Mutating a minibinder against an Acinetobacter CENP-V/GFA domain protein

The binder covers a mixed surface on this CENP-V/GFA domain-containing protein from Acinetobacter: a stretch of β-strands, the neighboring loops and a helix near the C-terminus. The binder is a helical protein of 81 residues. All structures and binding outcomes here are computed predictions, not measurements.

Target sequence: MFGQCLCGSVQFETNIHPEQITVCHCSMCRKWGGGPSLTLEVTDHLKVTGEKSIGKYASSEWAARYFCKECGTNLYYKLNEREYYSLNAQLFELPEQAKIHLEIYVDHKPAYYPFLSSAKQMTEQDVIELFSSEN

Starting binder: GNLVIQLRRVFKAAPNARTAIRNGLRALARALGESLEDADREAERAIERVERMSPEQRREFFRRLFDYLERRAREFRRRNQ

Computed backbone of the complex, before any changes:
Amino acid sequence: MFGQCLCGSVQFETNIHPEQITVCHCSMCRKWGGGPSLTLEVTDHLKVTGEKSIGKYASSEWAARYFCKECGTNLYYKLNEREYYSLNAQLFELPEQAKIHLEIYVDHKPAYYPFLSSAKQMTEQDVIELFSSEN
Amino acid sequence: GNLVIQLRRVFKAAPNARTAIRNGLRALARALGESLEDADREAERAIERVERMSPEQRREFFRRLFDYLERRAREFRRRNQ
């Protein structure tokens, strides 16, 4: 599947699961993108074109947020020294079967924006407990 | 499941090092079936050390913390499969 930033300077090609969109309602994601983040998790085989146009913001001692330097499009969140990407799902032209399968940090969601989905919902406590329950 | 995805989710919402350390050690304790009270005491000791560290030392601390969390969780899953 092919994706790109608003201006096309940064392009992605990878195998994604469009039925597995994760939504994060945490304050960090909301501040960064102006709303909850809709992401696709990519573990390997991420092909990137236009890497020189990718900016990096070290948002913590353990992770960074990446964006297009030309147009400002937010691209992905990544743990330092881990080859796992939380890609902005909106970079891709998603097919009709695309769906949100998981919402995380639902207890951090402000009340003023209702969010209607049939996805599994996880609070902060649920995310912390994930190690024992993930299949 | 993929432990790196789990780590990302736990740490993605942490606004500071204190919250990150507490949440990470609680996640491990839950995975191992261990006491959250013990995890919280361990976290407070780690937080006290981290607060005296330089930014470079803190980045190294979190690198080691992630390696530790992954190793412990993988070891437990192997023993219980």
């Amino acid at each position: 599947m092919f994706g790109q930033c608003l201006c096309g300077s940064v392009q992605f090609e990878t195998n994604i699961h469009p039925e597995q969109i994760t939504v994060c309602h945490c304050s960090m994601c909301r501040k960064w993108g102006g709303g909850p983040s809709l992401t696709l998790e990519v573990t390997d085989h991420l092909k990137v074109t236009g890497e020189k146009s990718i900016g990096k913001y070290a948002s913590s001692e353990w992770a960074a947020r990446y964006f297009c330097k030309e147009c400002g499009t937010n691209l992905y969140y990544k743990l330092n020294e881990r080859e796992y990407y939380s890609l902005n799902a909106q970079l891709f032209e998603l097919p009709e079967q695309a769906k949100i399968h998981l919402e995380i940090y639902v207890d951090h969601k402000p009340a003023y924006y209702p969010f209607l989905s049939s996805a599994k919902q996880m609070t902060e406590q649920d995310v912390i407990e994930l190690f024992s329950s993930e299949n | 499941g993929n432990l790196v995805i789990q780590l990302r989710r736990v740490f993605k919402a942490a606004p500071n090092a204190r919250t990150a350390i507490r949440n990470g050690l609680r996640a491990l304790a839950r995975a191992l079936g261990e006491s959250l009270e013990d995890a919280d005491r361990e976290a407070e000791r780690a937080i006290e050390r981290v607060e005296r560290m330089s930014p470079e030392q803190r980045r190294e601390f979190f690198r080691r913390l992630f390696d530790y969390l992954e190793r412990r969780a993988r070891e437990f899953r192997r023993r219980n499969q």

Binder helix 1 lies across the strands, helix 2 meets target Ile128 and Phe131, and helix 4 runs past target Glu61, Trp62 and Arg82. Each mutant is made from, and compared with, the best design so far, called the working design. Mutations are always in the binder.

1. Asn2 to Asp changes a loop residue that rests on target Tyr84 and hydrogen-bonds to it. Should this mutation be adopted, the target is predicted to be held about equally tightly. Asp2 finds no steady partner, so the Tyr84 hydrogen bond appears dispensable. The working design is unchanged.

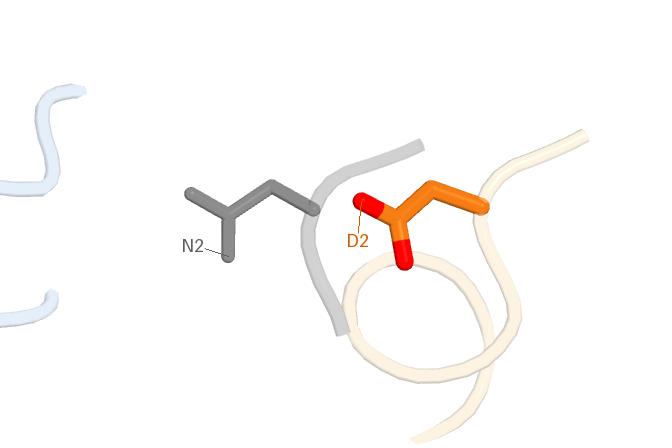
Asn2 to Asp, with the old binder laid onto the new pose and no target residue near enough to draw; close-ups show old side chains gray, new ones orange and target residues blue. These views use one predicted model apiece and draw its polar contacts as dashes; the text counts only contacts that most of the models share.

2. Gly1 to His comes with Arg9 to Ser. Gly1 grazes the target's tail, while Arg9, in helix 1, lies against target Ile104 and makes a backbone hydrogen bond to Tyr105. What the pair does is reduce predicted binding. His1 has no lasting contact, and Ser9 only brushes Arg9's partners. Serine may be too short, though the two effects cannot be separated. Neither is kept.

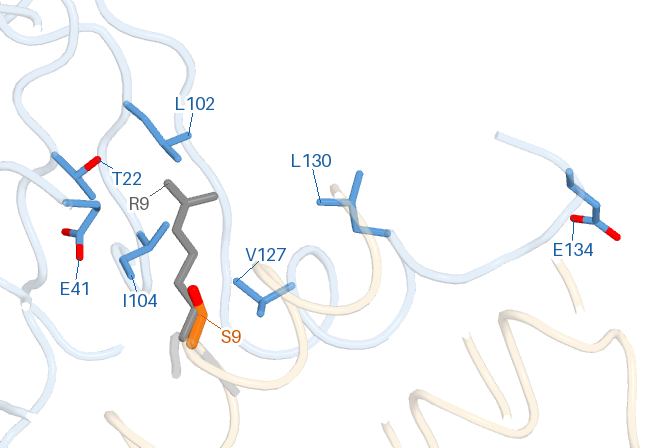
Arg9 to Ser, with target Glu41, Leu102, Ile104 and Val127.

3. Ala13 to Met is paired with Phe62 to Leu. Ala13 sits against target Cys26 and Tyr105, and Phe62, in helix 4, against target Glu61 and Trp62. If the binder undergoes both mutations, the complex is expected to form far less readily. No reliable pose emerges, so crowding by methionine and loss of aromatic packing are only guesses. Both are dropped.

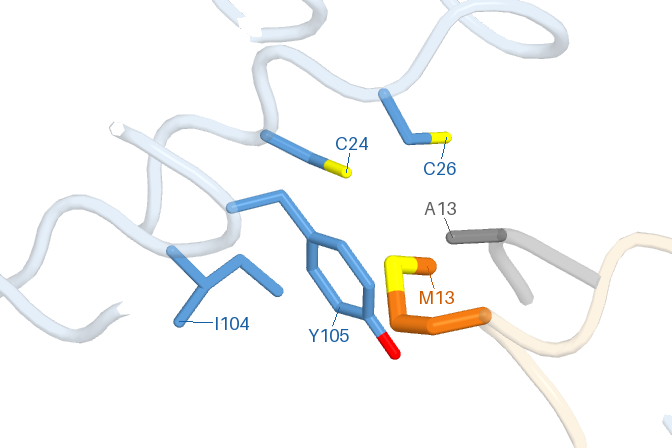
Ala13 to Met, with target Cys24, Cys26, Ile104 and Tyr105.

4. Phe66 to Pro replaces a helix 4 ring that lies on target Trp62 and Leu79. For this mutant, computed binding shows a loss relative to the working design. Pro66 merely skims target Arg82. Proline offers little reach and lacks the backbone NH a helix needs, which probably unsettles this segment. Phe66 stays.

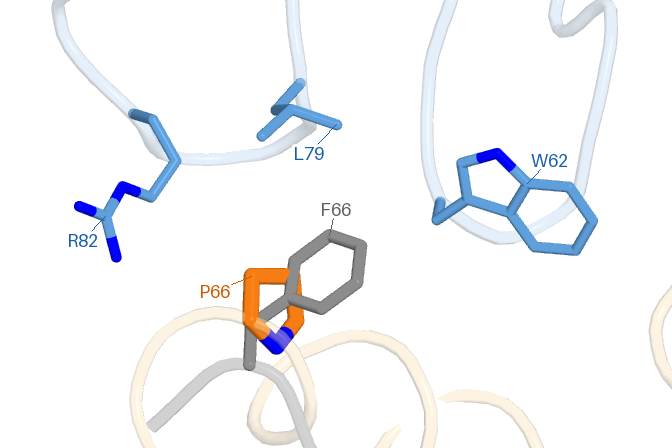
Phe66 to Pro, with target Trp62, Leu79 and Arg82.

5. Phe66 to Ile alters the same ring, alongside Arg77 to Trp, where the arginine hydrogen-bonds to the backbone of target Phe131. Should both be adopted, the target is expected to be held about as tightly. Ile66 touches target Trp62 and Arg82, and Trp77 makes no steady contact. Unless the effects cancel, neither the ring nor the hydrogen bond is essential. The working design stands.

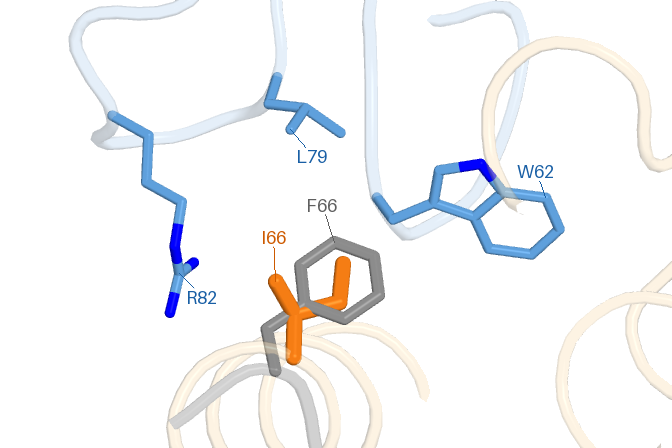
Phe66 to Ile, with target Trp62, Leu79 and Arg82.

6. Ile5 to Met accompanies Arg63 to Tyr. Ile5 lightly touches target Glu41, Thr43 and Tyr84, and Arg63, in helix 4, forms a salt bridge with target Glu81. What these mutations do is sharply reduce modelled binding. The mutant has no trustworthy pose. The missing charge pair could matter, but so could the methionine. Both are discarded.

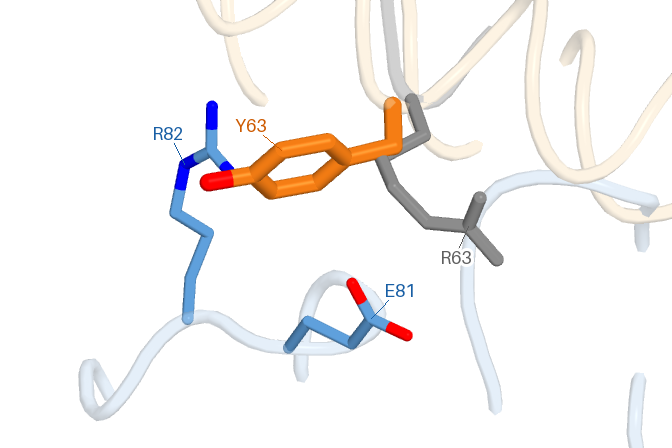
Arg63 to Tyr, laid onto the earlier design's pose, with target Glu81 and Arg82.

7. Ala27 to Met is combined with Arg77 to Glu. Ala27, in helix 2, contacts target Ile128 and Phe131, and Arg77 bonds to the Phe131 backbone. If the binder takes both, the complex is predicted to form more readily. Met27 keeps alanine's partners, while Glu77 has no steady one. A longer, flexible hydrophobic chain may cover this patch better, though this mutant alone cannot assign credit. It becomes the working design.

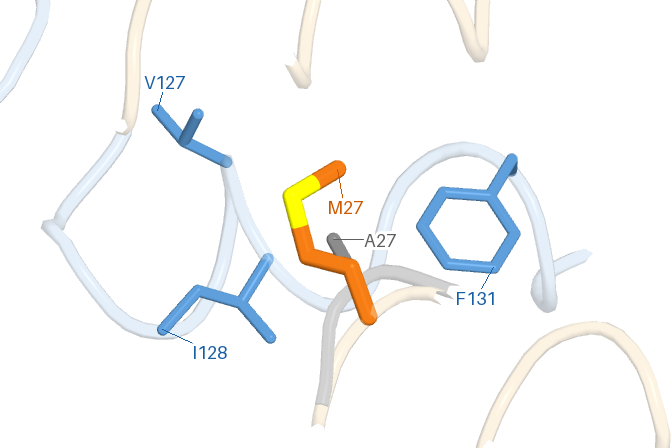
Ala27 to Met, with target Val127, Ile128 and Phe131.

8. Met27 to Ala reverses one of those mutations, removing the chain that lies on target Ile128 and Phe131 while retaining Glu77. The predicted result for binding is a loss against the working design. Ala27 reaches Ile128 but not Phe131. This isolates a contribution from methionine, probably through hydrophobic packing. Met27 stays.

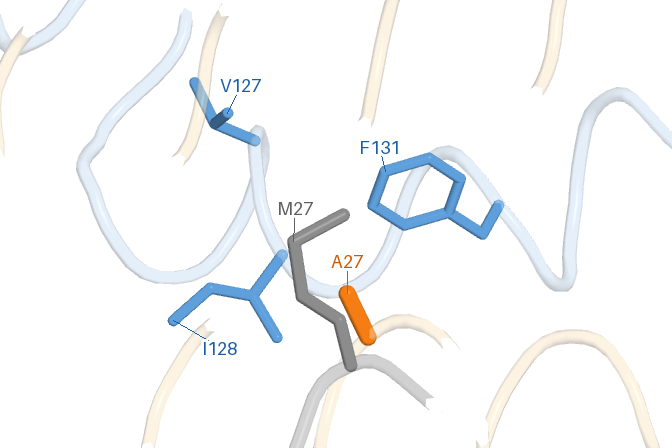
Met27 to Ala, with target Val127, Ile128 and Phe131.

9. Ala14 to Leu enlarges a residue beside target Trp62, in the loop after helix 1. Should it be adopted, the target is predicted to be held more weakly. Leu14 lies on Trp62, but binder Phe11 loses that ring and binder Arg9 leaves target Ile104. The extra bulk seems to displace existing contacts. Ala14 is retained.

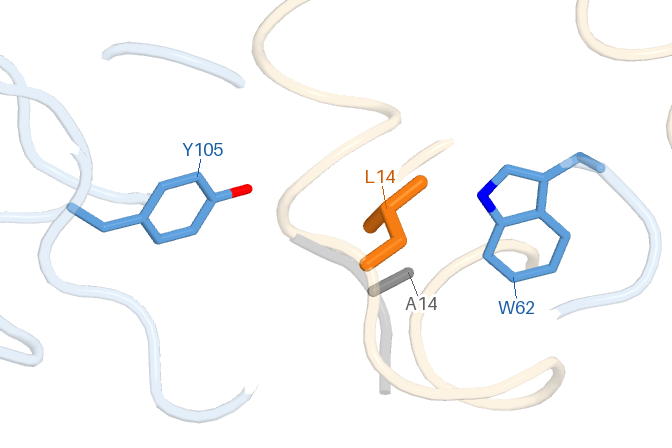
Ala14 to Leu, with target Trp62 and Tyr105.

10. Ala17 to Glu and Ala31 to Arg both fall in helix 2, where Ala17 grazes target Trp62 and Ala31 rests on target Phe131. What they do together is greatly reduce expected binding. Arg31 still touches Phe131 and adds a hydrogen bond to its backbone, but Glu17 lands next to target Glu61. Repulsion between the acids is a plausible, unisolated cause. Neither is kept.

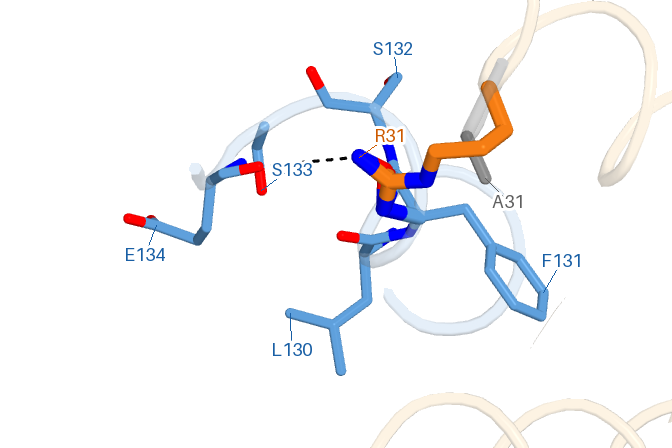
Ala31 to Arg, with target Leu130, Phe131 and Ser132.

11. Arg9 to Lys is paired with Arg58 to Met. In the working design, Arg9 touches target Ile104 and forms a salt bridge with Glu41, while Arg58, in helix 4, forms one with target Glu61. If both are replaced, the modelled complex forms far less readily. Lys9 still touches Ile104 and Met58 still touches Glu61, but both bridges vanish. That likely explains the drop, in unknown shares. Both arginines stay.

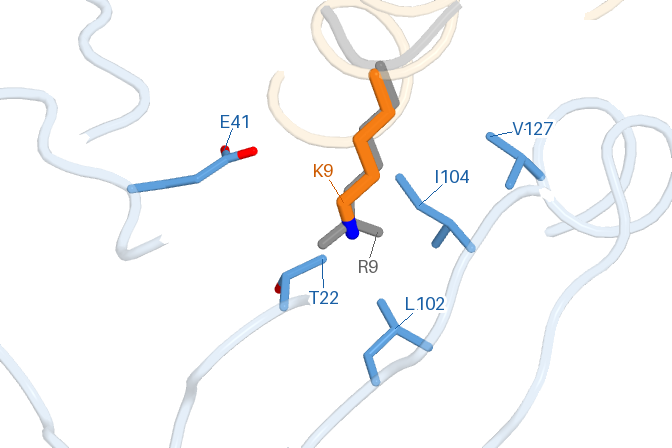
Arg9 to Lys, with target Glu41, Leu102 and Ile104.

12. Arg8 to Tyr changes a helix 1 residue lying on target Leu79 and Tyr84. Computed binding for this mutant shows a gain over the working design. Tyr8 keeps both partners, and binder Ile5 now settles against Tyr84 too. A neutral ring probably suits this hydrophobic patch better than a positive charge, especially with target Arg82 nearby. The mutant becomes the working design.

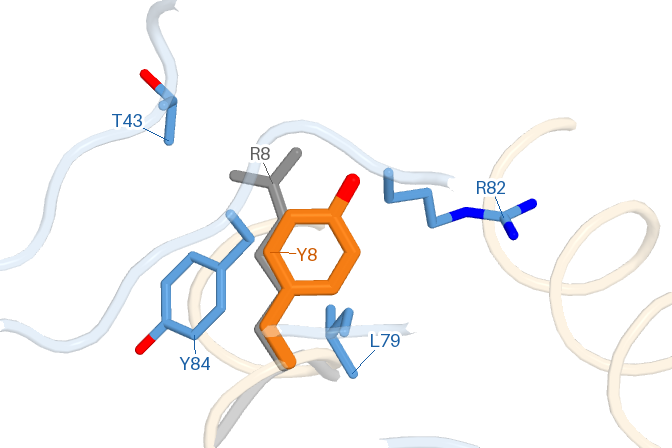
Arg8 to Tyr, with target Thr43, Leu79, Arg82 and Tyr84.

13. Asp38 to Glu comes with Phe66 to Leu. Asp38, in helix 3, has no steady target contact, and Phe66 currently touches target Leu79 and Arg82. Should both be adopted, the target is expected to be held more tightly. Glu38 remains unengaged, and Leu66 keeps only Arg82. The contacts do not explain the gain, although both new residues generally favor helices. Both join the working design.

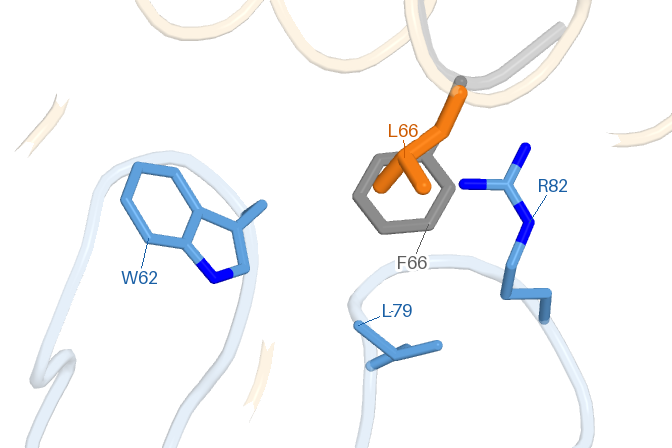
Phe66 to Leu, with target Trp62, Leu79 and Arg82.

14. Gln6 to Asn accompanies Ala17 to Pro. Gln6, in helix 1, touches target Val127 and hydrogen-bonds to its backbone, while Ala17 grazes target Trp62. What the pair does is leave predicted binding about as it was. Asn6 keeps the contact without the bond, and Pro17 rests on Trp62. Proline is probably tolerated because it sits at the start of helix 2. Neither is carried forward.

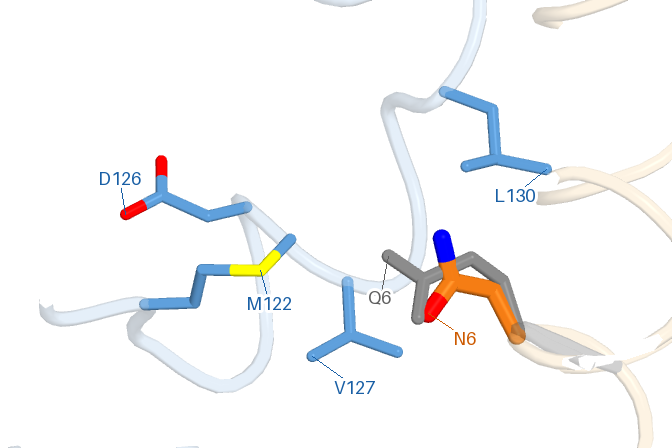
Gln6 to Asn, with target Asp126, Val127 and Leu130.

15. Lys12 to Arg is combined with Ala14 to Leu. Lys12, in helix 1, lies on target Tyr77 and hydrogen-bonds to Ser86, and Ala14 skims target Met28 and Trp62. If the binder undergoes both, the complex is predicted to form far less readily. Arg12 keeps lysine's contacts and adds a backbone hydrogen bond to Tyr77, while Leu14 meets Trp62. However, binder Gln6 loses target Val127 and binder Pro15 loses Met28, suggesting that added bulk shifts the fit. Leu14 was already unfavorable alone, so Arg12's share is uncertain. Both are dropped.

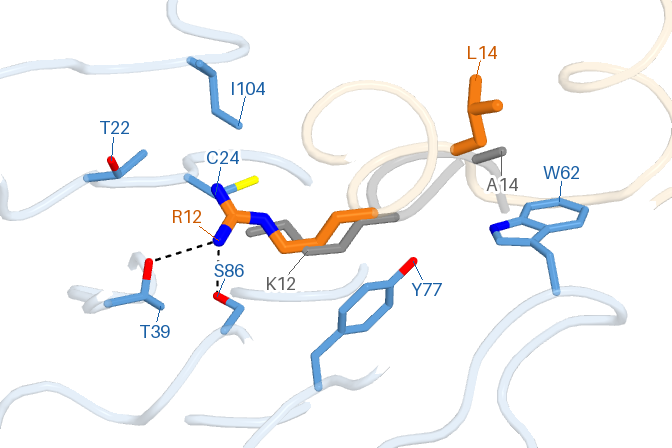
Lys12 to Arg and Ala14 to Leu, with target Thr39, Trp62, Tyr77 and Ser86.

16. Ala17 to Pro, at the edge of target Trp62, is now paired with Ala73 to Leu, a helix 4 position with no steady target contact. Modelled binding comes out roughly level with the working design. Pro17 again meets Trp62, Leu73 stays unengaged, and binder Gln6 loses its hydrogen bond. These peripheral changes appear to matter little, and neither is kept.

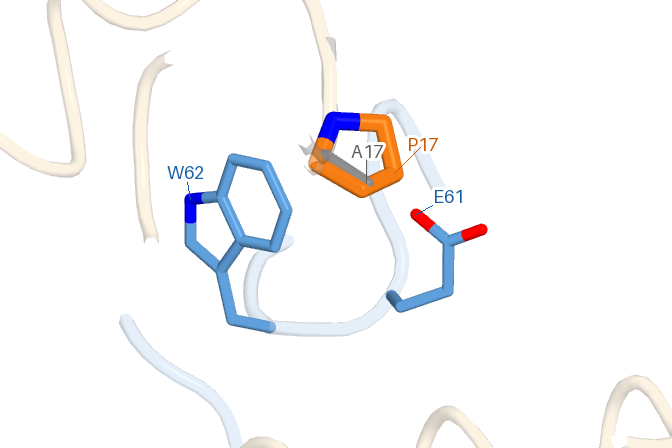
Ala17 to Pro, with target Glu61 and Trp62.

17. Arg59 to Gln and Phe76 to Tyr both lie in helix 4, where Arg59 touches target Glu61 and Phe76 brushes target Phe131. Should they be adopted, the target is predicted to be held about equally tightly. Gln59 keeps the Glu61 contact, and Tyr76 sits more fully on Phe131. Arg59 makes no salt bridge, which may be why its charge seems expendable. The working design is unchanged.

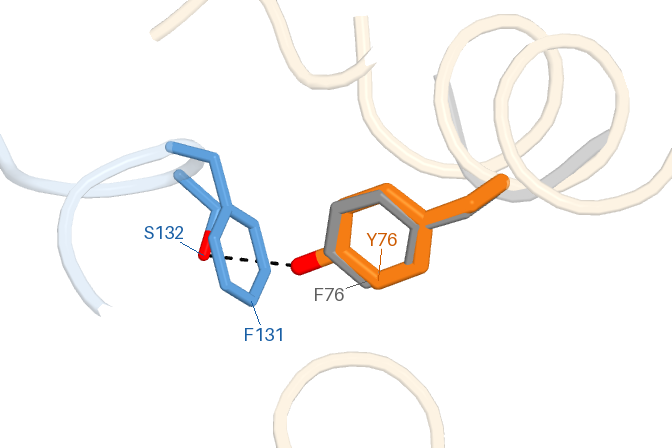
Phe76 to Tyr, with target Phe131 and Ser132.

The best design overall is mutant 13, carrying Arg8 to Tyr, Ala27 to Met, Asp38 to Glu, Phe66 to Leu and Arg77 to Glu. Its predicted binding is far better than that of the starting design, and its interface is modelled with confidence.

Final binder: GNLVIQLYRVFKAAPNARTAIRNGLRMLARALGESLEEADREAERAIERVERMSPEQRREFFRRLLDYLERRAREFERRNQ

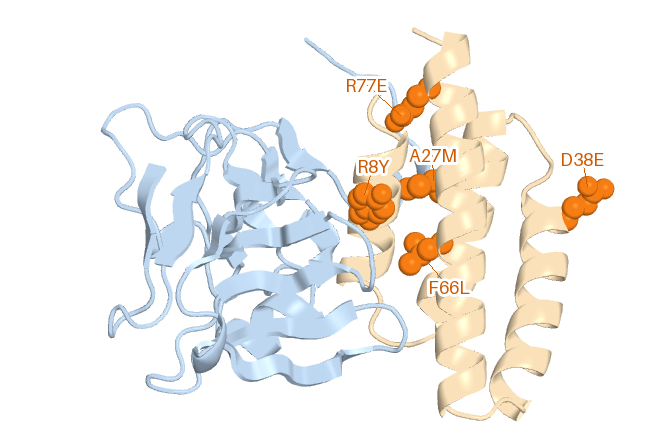
The final complex, with the target pale blue, the binder pale orange and side chains that differ from the start as orange spheres.

The predictions favor hydrophobic cover on two target patches: a neutral aromatic at binder position 8 for Leu79 and Tyr84, and methionine at binder position 27 for Ile128. These have the clearest individual support. In the final model, binder Phe11 and Phe62 also pack against target Trp62, and binder Lys12 reaches target Ser86. Leucine serves at binder position 66, beside target Arg82.

Around these contacts, the predictions favor complementary charge. Binder Arg9 and Arg58 pair with target Glu41 and Glu61, and replacing them together is costly. Binder Arg30 with target Glu129, and binder Asp67 and Glu70 with target Arg82, complete the pattern but are untested.

The predictions disfavor leucine's bulk at binder position 14 and proline within helix 4. Less certainly, because these mutations come in pairs, they warn against enlarging binder positions 12, 13 and 31, replacing binder Phe62 or Arg63, and placing an acid beside target Glu61.